# Nanobody design against a Desulfolutivibrio sulfoxidireducens methyltransferase domain-containing protein

Target sequence: MHFLTFDEYLGQIAASGRAYWKKSASERWEYLAAAMGMAQVYMPESLLEIGSAGLKCSRDSICIDTNRDFPAEVYHDICEVPWPFKDKEFDMVLALQVFEHLKGHQRESFQEVKRVSKSFILSIPYKWKRDPGNCHNNLSESDLYAWTGMHPNCMAIVGHPRRLRLVARYAFE

Starting nanobody, numbered sequentially along the chain: EVQLVESGGGLVQTGDSLRLSCAASGSTSSIGKMAWFRQAPGKQRELVARVSPDGSLTYADFAKVRFTISRDTAKQTVYLQMSSLRPEDTAVYYCAVVIGNDGYWGQGTQVTVSS

Computed backbone of the complex, before any changes:
């Protein structure tokens, strides 16, 4: 499994032609690098990336996305279960800045993560101030517990003080 | 608690060979994958070679010809035999071991290859 370097990440952004990725490249790298650092020691041989929007952590991963404007190997809404994968098909799943958008489906989607994989890394916006109905508002460890029913094996809080991200890893076996 | 002890690094000349060792001790009852990674100055850490629990081996492209990974399961030790060393092999070499659901890094051993 090849995880991208910073230079390869910048090359991926340049090749995309997307101004959105260009503007936020450094900020996003901080949680991508943290997630890749957590993943690397486990030497995963199979990796599913959820909702990467064409901004992958590994060139060897399978990507799943709902938006056909982004390149992915599989197009499927992860709120719709079951996912089109076998039990324990993946050593690891990554879902970076995804679960906060699942609006009431987080627990159900997490059960599918557990079904299809041996381990999971997610990231969320951490304790951001937004309007109460905003999916980014005031997310914390208690939201992770509400979604998963588990405590993570490890966590990191990264990023700019006004834009903190929490990155957490879960092991299932 | 798990401890990983790497050894065998040092300063060598182009064309030399080196053998790295990594011994795992402590709560090691469920050792799975064992591997060597390396990190050159200013670069990110990269896989060199891995041995899986079933004995299968994986090598990075740059290592396939010149490097050999092996495992002594009785000693819970993984080795990296490096041959025909080049200056571009200069890096800190790290042992990585998966035990149960947890991953562990060694502290690293320096390999320096002079031209």

All structures here were computed, and every outcome reflects a prediction rather than a measurement of binding.

## Round 1

Gly103→Asp made the nanobody far less likely to bind, by the model. In the starting design, this CDR3 glycine hydrogen-bonded through its backbone to target Tyr42. With aspartate, no reliable complex was predicted. A backbone lying so close to the target may leave little room for a side chain, especially a charged one. The starting design remained the template.

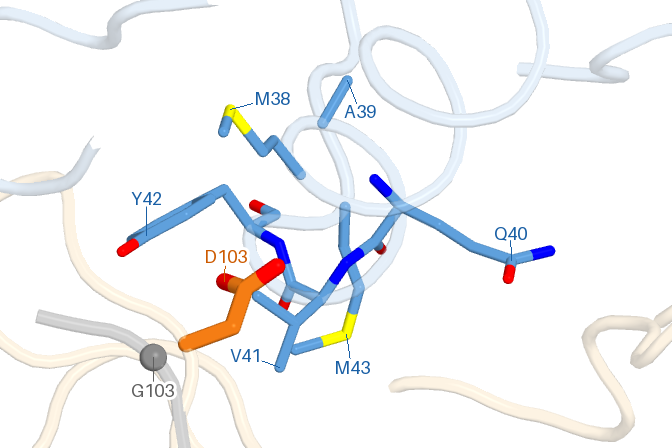
Gly103→Asp overlaid on the template's pose near target Val41, Tyr42 and Met43, with the old residue gray, the new one orange and the target blue. These views use one predicted model apiece and draw its polar contacts as dashes; some don't hold up in repeat predictions, and the text doesn't count them.

## Round 2

With Ala35→Gly + Ile99→Arg + Asn101→Leu, predicted affinity was much higher. In CDR3, Leu101 kept the asparagine's backbone hydrogen bond to target Arg169 and its packing against Ala171, and also reached Glu173. Position 99 had no lasting contact before or after.

In CDR1, Ala35 had rested against target Met43, which glycine only grazed. Meanwhile, binder Lys33 gained a hydrogen bond to the backbone of target Tyr42, and binder Arg50 to that of Met43. Removing the methyl group may have let the target settle closer, though the gain could not be assigned to one substitution. This variant became the template.

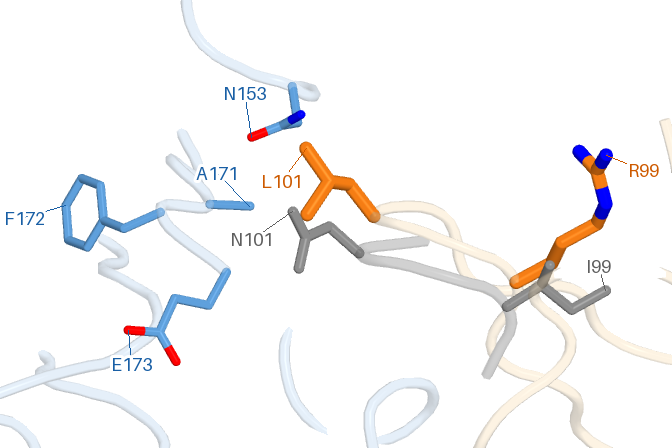
Asn101→Leu and Ile99→Arg, with target Asn153, Ala171, Phe172 and Glu173.

## Round 3

Gly35→Ala + Ser52→Asn + Leu101→Asn scored far below the template and was dropped. Ala35 again pressed against target Met43, Asn101 lost the contact with Glu173, and CDR2 position 52 stayed at the fringe of Glu45.

Elsewhere, binder Lys33 lost its salt bridge to target Asp91, while binder Gln44 and Arg50 lost hydrogen bonds to the backbones of target Phe6 and Met43, respectively. Such scattered losses suggested a shift in how the whole nanobody sat.

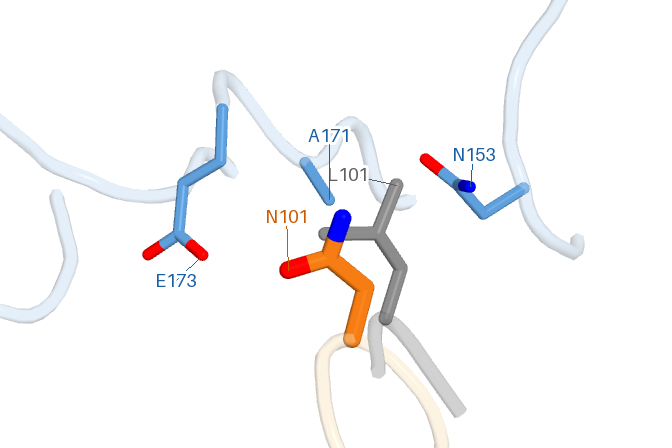
Leu101→Asn beside target Asn153, Ala171 and Glu173.

## Round 4

Gly35→Val + Val98→Asn + Asp102→Arg gave a much poorer predicted binder, and the template was kept. The model found no convincing pose. Valine added branched bulk next to target Met43, and asparagine replaced a hydrophobic CDR3 side chain that had lain against target Tyr42. Either could have disrupted the fit, as could the charge reversal at position 102, at the edge of the same tyrosine.

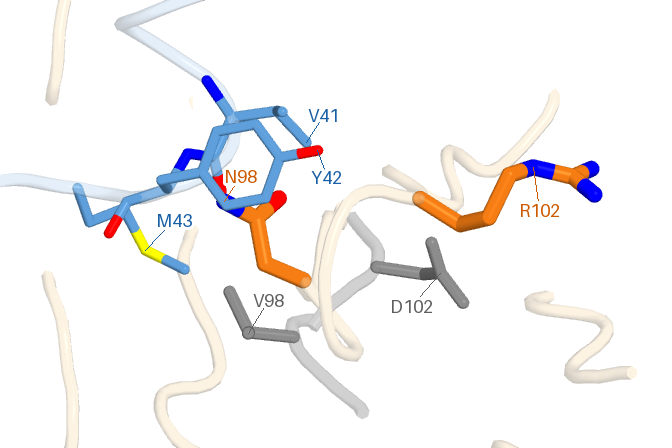
Val98→Asn and Asp102→Arg overlaid on the template's pose near target Val41, Tyr42 and Met43.

## Round 5

Gly35→Pro + Ala96→Leu + Tyr104→Lys was predicted to destabilize the complex severely and was set aside. No dependable pose emerged. In the template, Ala96 packed against target Met43 with Gly35 close by, so enlarging both may have filled the methionine's space. Proline also removes a backbone hydrogen-bond donor and could distort the nanobody's strand. Tyr104 had only brushed target Val41.

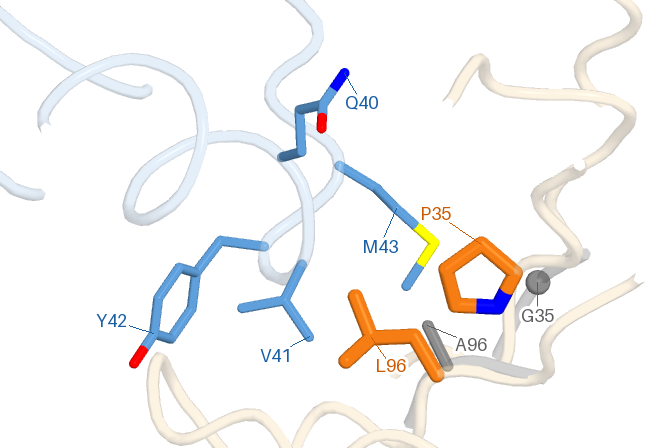
Ala96→Leu and Gly35→Pro overlaid on the template's pose near target Gln40, Val41, Tyr42 and Met43.

## Round 6

Lys33→Gly alone left predicted affinity far lower, so the lysine stayed. This CDR1 side chain had packed against target Met43, hydrogen-bonded to the backbones of Tyr42 and Met43, and formed a salt bridge with Asp91. Lysine suits such a site because its hydrocarbon stem can cover a nonpolar neighbor while its charged tip reaches carbonyls and acids. Glycine offers neither, and the variant could not be placed with confidence.

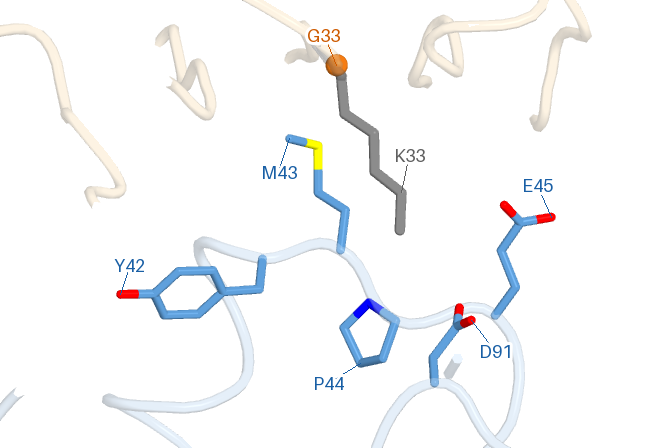
Lys33→Gly overlaid on the template's pose near target Tyr42, Met43, Glu45 and Asp91.

## Round 7

The pair Arg50→Phe + Leu101→Phe scored well below the template and was not kept. In CDR2, Phe50 still lay against target Met43 and Glu45, but could make neither arginine's salt bridge to Glu45 nor its hydrogen bond to the Met43 backbone. Binder Lys33 also lost its bond to target Tyr42, and binder Trp105 its packing against target Gln40. Phe101 preserved the leucine's contacts, making the lost charge at position 50 the likelier cause.

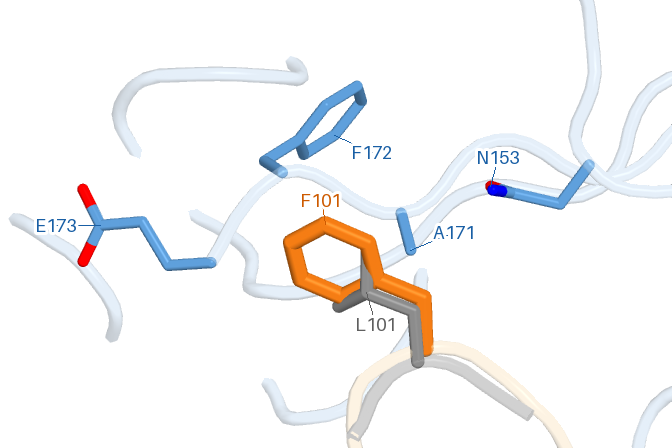
Leu101→Phe beside target Asn153, Ala171, Phe172 and Glu173.

## Round 8

Met34→Ser + Leu57→Thr + Leu101→Asn left predicted affinity essentially unchanged, and the template stood. Position 34 in CDR1 only skimmed target Met43 with either residue, and position 57 in CDR2 made no persistent contact.

Asn101 gave up target Glu173 but kept Ala171 and the backbone bond to Arg169. It also added a backbone bond to target Tyr42, while binder Lys33 lost its bond to that residue. Leucine at 101 therefore looked dispensable, which pointed to positions 35 or 52 for the drop in round 3.

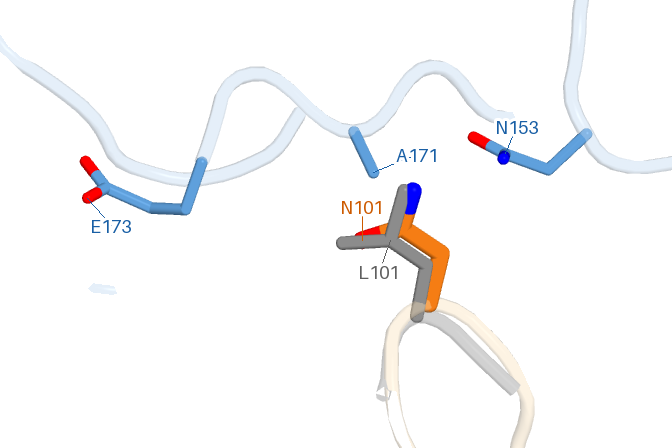
Leu101→Asn with target Asn153, Ala171 and Glu173 nearby.

## Round 9

By the model, Lys33→Arg + Gly35→Ala + Ala96→Gly was much less likely to bind, and it went no further. Its pose was too uncertain for contacts to be read. Arginine kept the positive charge, but its broader tip may not have fitted where lysine met target Asp91 and the nearby backbone. The other substitutions moved a methyl group from one part of the surface cradling target Met43 to another, so the cause remained unresolved.

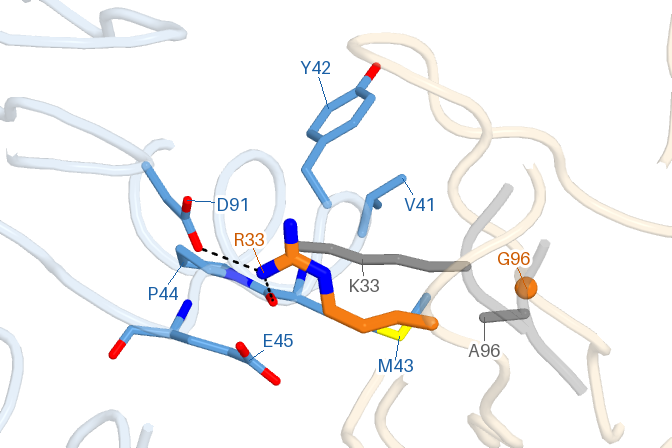
Lys33→Arg and Ala96→Gly near target Tyr42, Met43, Glu45 and Asp91.

## Round 10

Predicted affinity fell steeply with Val98→Leu + Tyr104→Lys, leaving the template in place. Leu98 still packed against target Tyr42, and Lys104, like the tyrosine, hardly met target Val41. However, binder Lys33 lost its hydrogen bond to target Tyr42, and binder Leu101 its backbone bond to target Arg169. The longer leucine or the missing aromatic ring may have displaced CDR3.

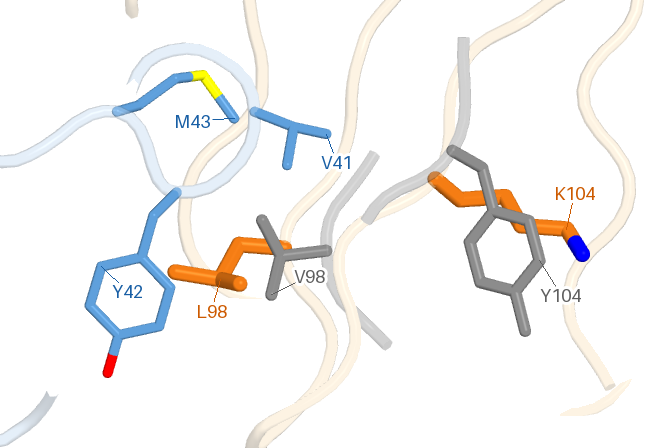
Val98→Leu and Tyr104→Lys beside target Val41, Tyr42 and Met43.

## Round 11

Leu101→Met scored about level with the template and was not adopted. Methionine, a flexible hydrophobic residue of similar size, covered target Ala171 and Glu173 as leucine had. The backbone hydrogen bond to target Arg169 disappeared at no evident cost, suggesting that this bond was not essential by itself.

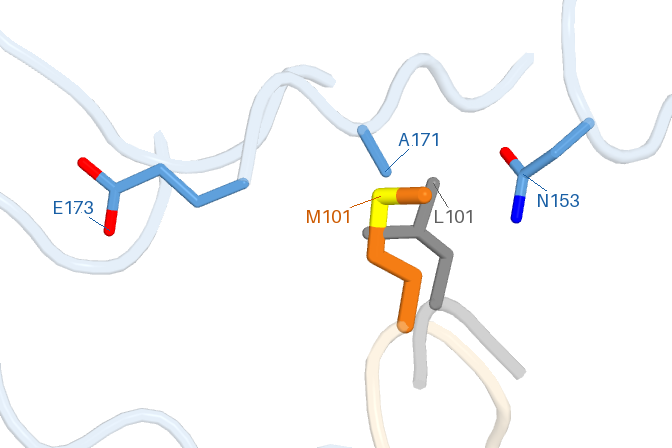
Leu101→Met beside target Asn153, Ala171 and Glu173.

## Round 12

Thr28→Gly + Ser30→Arg + Gly35→Ala produced a poorer predicted binder and was discarded. CDR1 positions 28 and 30 made no consistent target contact in either form. Ala35 again packed against target Met43, and as in round 3, binder Gln44 and Arg50 lost their bonds to the backbones of target Phe6 and Met43. The repetition suggested that even a methyl group here alters the nanobody's seating, although Ala35 was never tested alone.

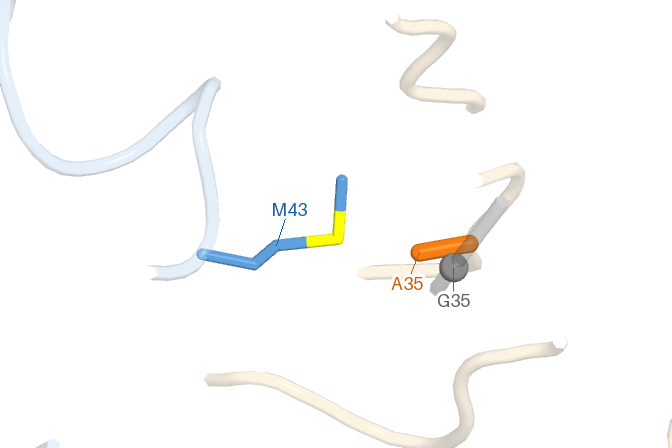
Gly35→Ala next to target Met43.

## Round 13

Asp102→Tyr was predicted to stabilize the complex, and the variant became the template. The CDR3 aspartate had made only glancing contact with target Tyr42. Tyrosine kept that and extended lightly to target Asn153. The ring may have covered a little more surface, or removing a negative charge may have helped near target Glu173, but such faint contacts did not settle the reason.

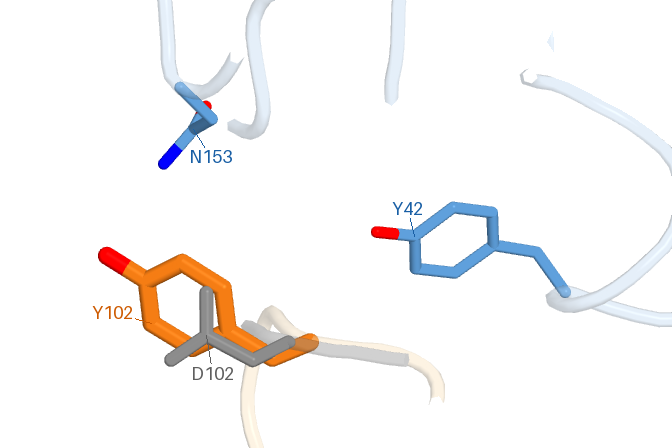
Asp102→Tyr with target Tyr42 and Asn153.

## Round 14

Gly35→Asn + Val98→Tyr + Leu101→Phe scored far below the new template and was rejected. No credible complex was modelled. Asparagine put a polar group beside target Met43, and tyrosine put a large ring where compact valine had met target Tyr42. Phe101 had kept its contacts in round 7, so crowding at 35 or 98 seemed the more plausible explanation.

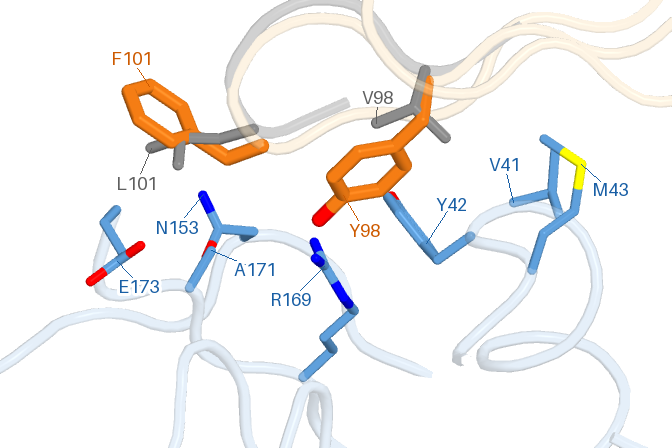
Leu101→Phe and Val98→Tyr overlaid on the template's pose near target Tyr42, Met43, Arg169, Ala171 and Glu173.

## Round 15

For Leu57→Thr + Thr58→Ser, predicted affinity was higher, and both substitutions entered the template. Neither CDR2 position held a target contact before or after. Binder Lys33 and Arg50 even lost the backbone hydrogen bonds they had gained in round 2, so a good prediction did not require those bonds. The contacts did not explain the improvement.

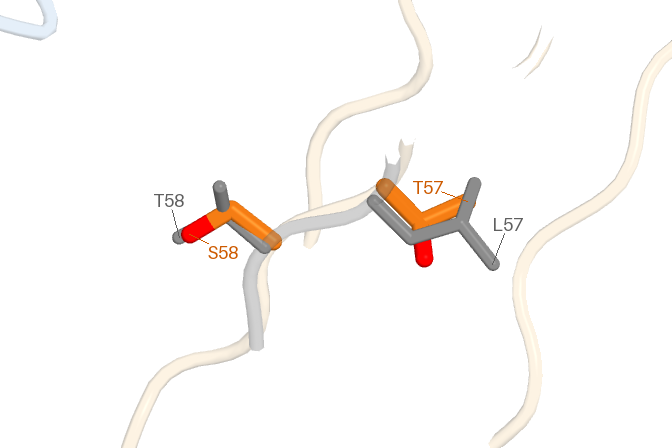
Thr58→Ser and Leu57→Thr, with no target residue close enough to be drawn.

## Round 16

Gly35→Arg + Leu101→Val + Tyr102→Phe was a far poorer predicted binder and was not carried forward. The model gave no trustworthy pose. A long, charged arginine in the tight space beside target Met43 was the most likely problem. Valine also shortened the side chain facing target Ala171 and Glu173, and phenylalanine removed the hydroxyl from Tyr102, which by now packed against target Asn153.

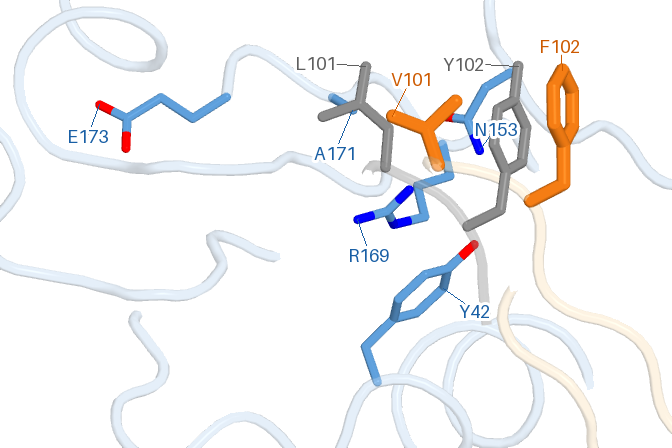
Leu101→Val and Tyr102→Phe overlaid on the template's pose near target Tyr42, Asn153, Arg169, Ala171 and Glu173.

## The best design and what the target favors

The best design came from round 15 and carried Ala35→Gly + Leu57→Thr + Thr58→Ser + Ile99→Arg + Asn101→Leu + Asp102→Tyr. It scored far above the starting nanobody, with a confidently modelled interface.

Final sequence: EVQLVESGGGLVQTGDSLRLSCAASGSTSSIGKMGWFRQAPGKQRELVARVSPDGSTSYADFAKVRFTISRDTAKQTVYLQMSSLRPEDTAVYYCAVVRGLYGYWGQGTQVTVSS

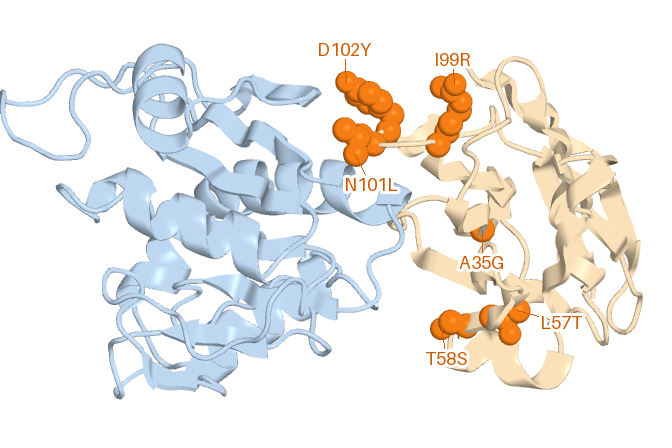
The whole final complex, with the target pale blue, the nanobody pale orange and the side chains that differ from the start as orange spheres.

The predictions favor a binder that fits closely around the target stretch from Gln40 to Glu45 and leaves room for Met43. On the nanobody, that means glycine at 35, with alanine kept at 96. Framework Phe37, Leu47 and Trp105 supply hydrophobic packing against this stretch, while framework Gln44 hydrogen-bonds to the backbones of target Leu4 and Phe6. These framework residues were never varied.

Long, positive side chains are favored beside the methionine: binder Lys33 pairs with target Glu45 and Asp91, and binder Arg50 with Glu45. At target Tyr42, the predictions favor the binder's compact Val98 and the backbone of its Gly103. The CDR3 tip is more forgiving, with leucine or methionine at 101 facing target Ala171 and Glu173, asparagine also tolerated in one combination, and tyrosine preferred to aspartate at 102.

The clearest changes to avoid are removing the Lys33 side chain and putting aspartate at 103. On the evidence of combined substitutions, the predictions also disfavor added bulk at 35, 96 or 98, replacing Tyr104 with lysine, and losing the charge at 50.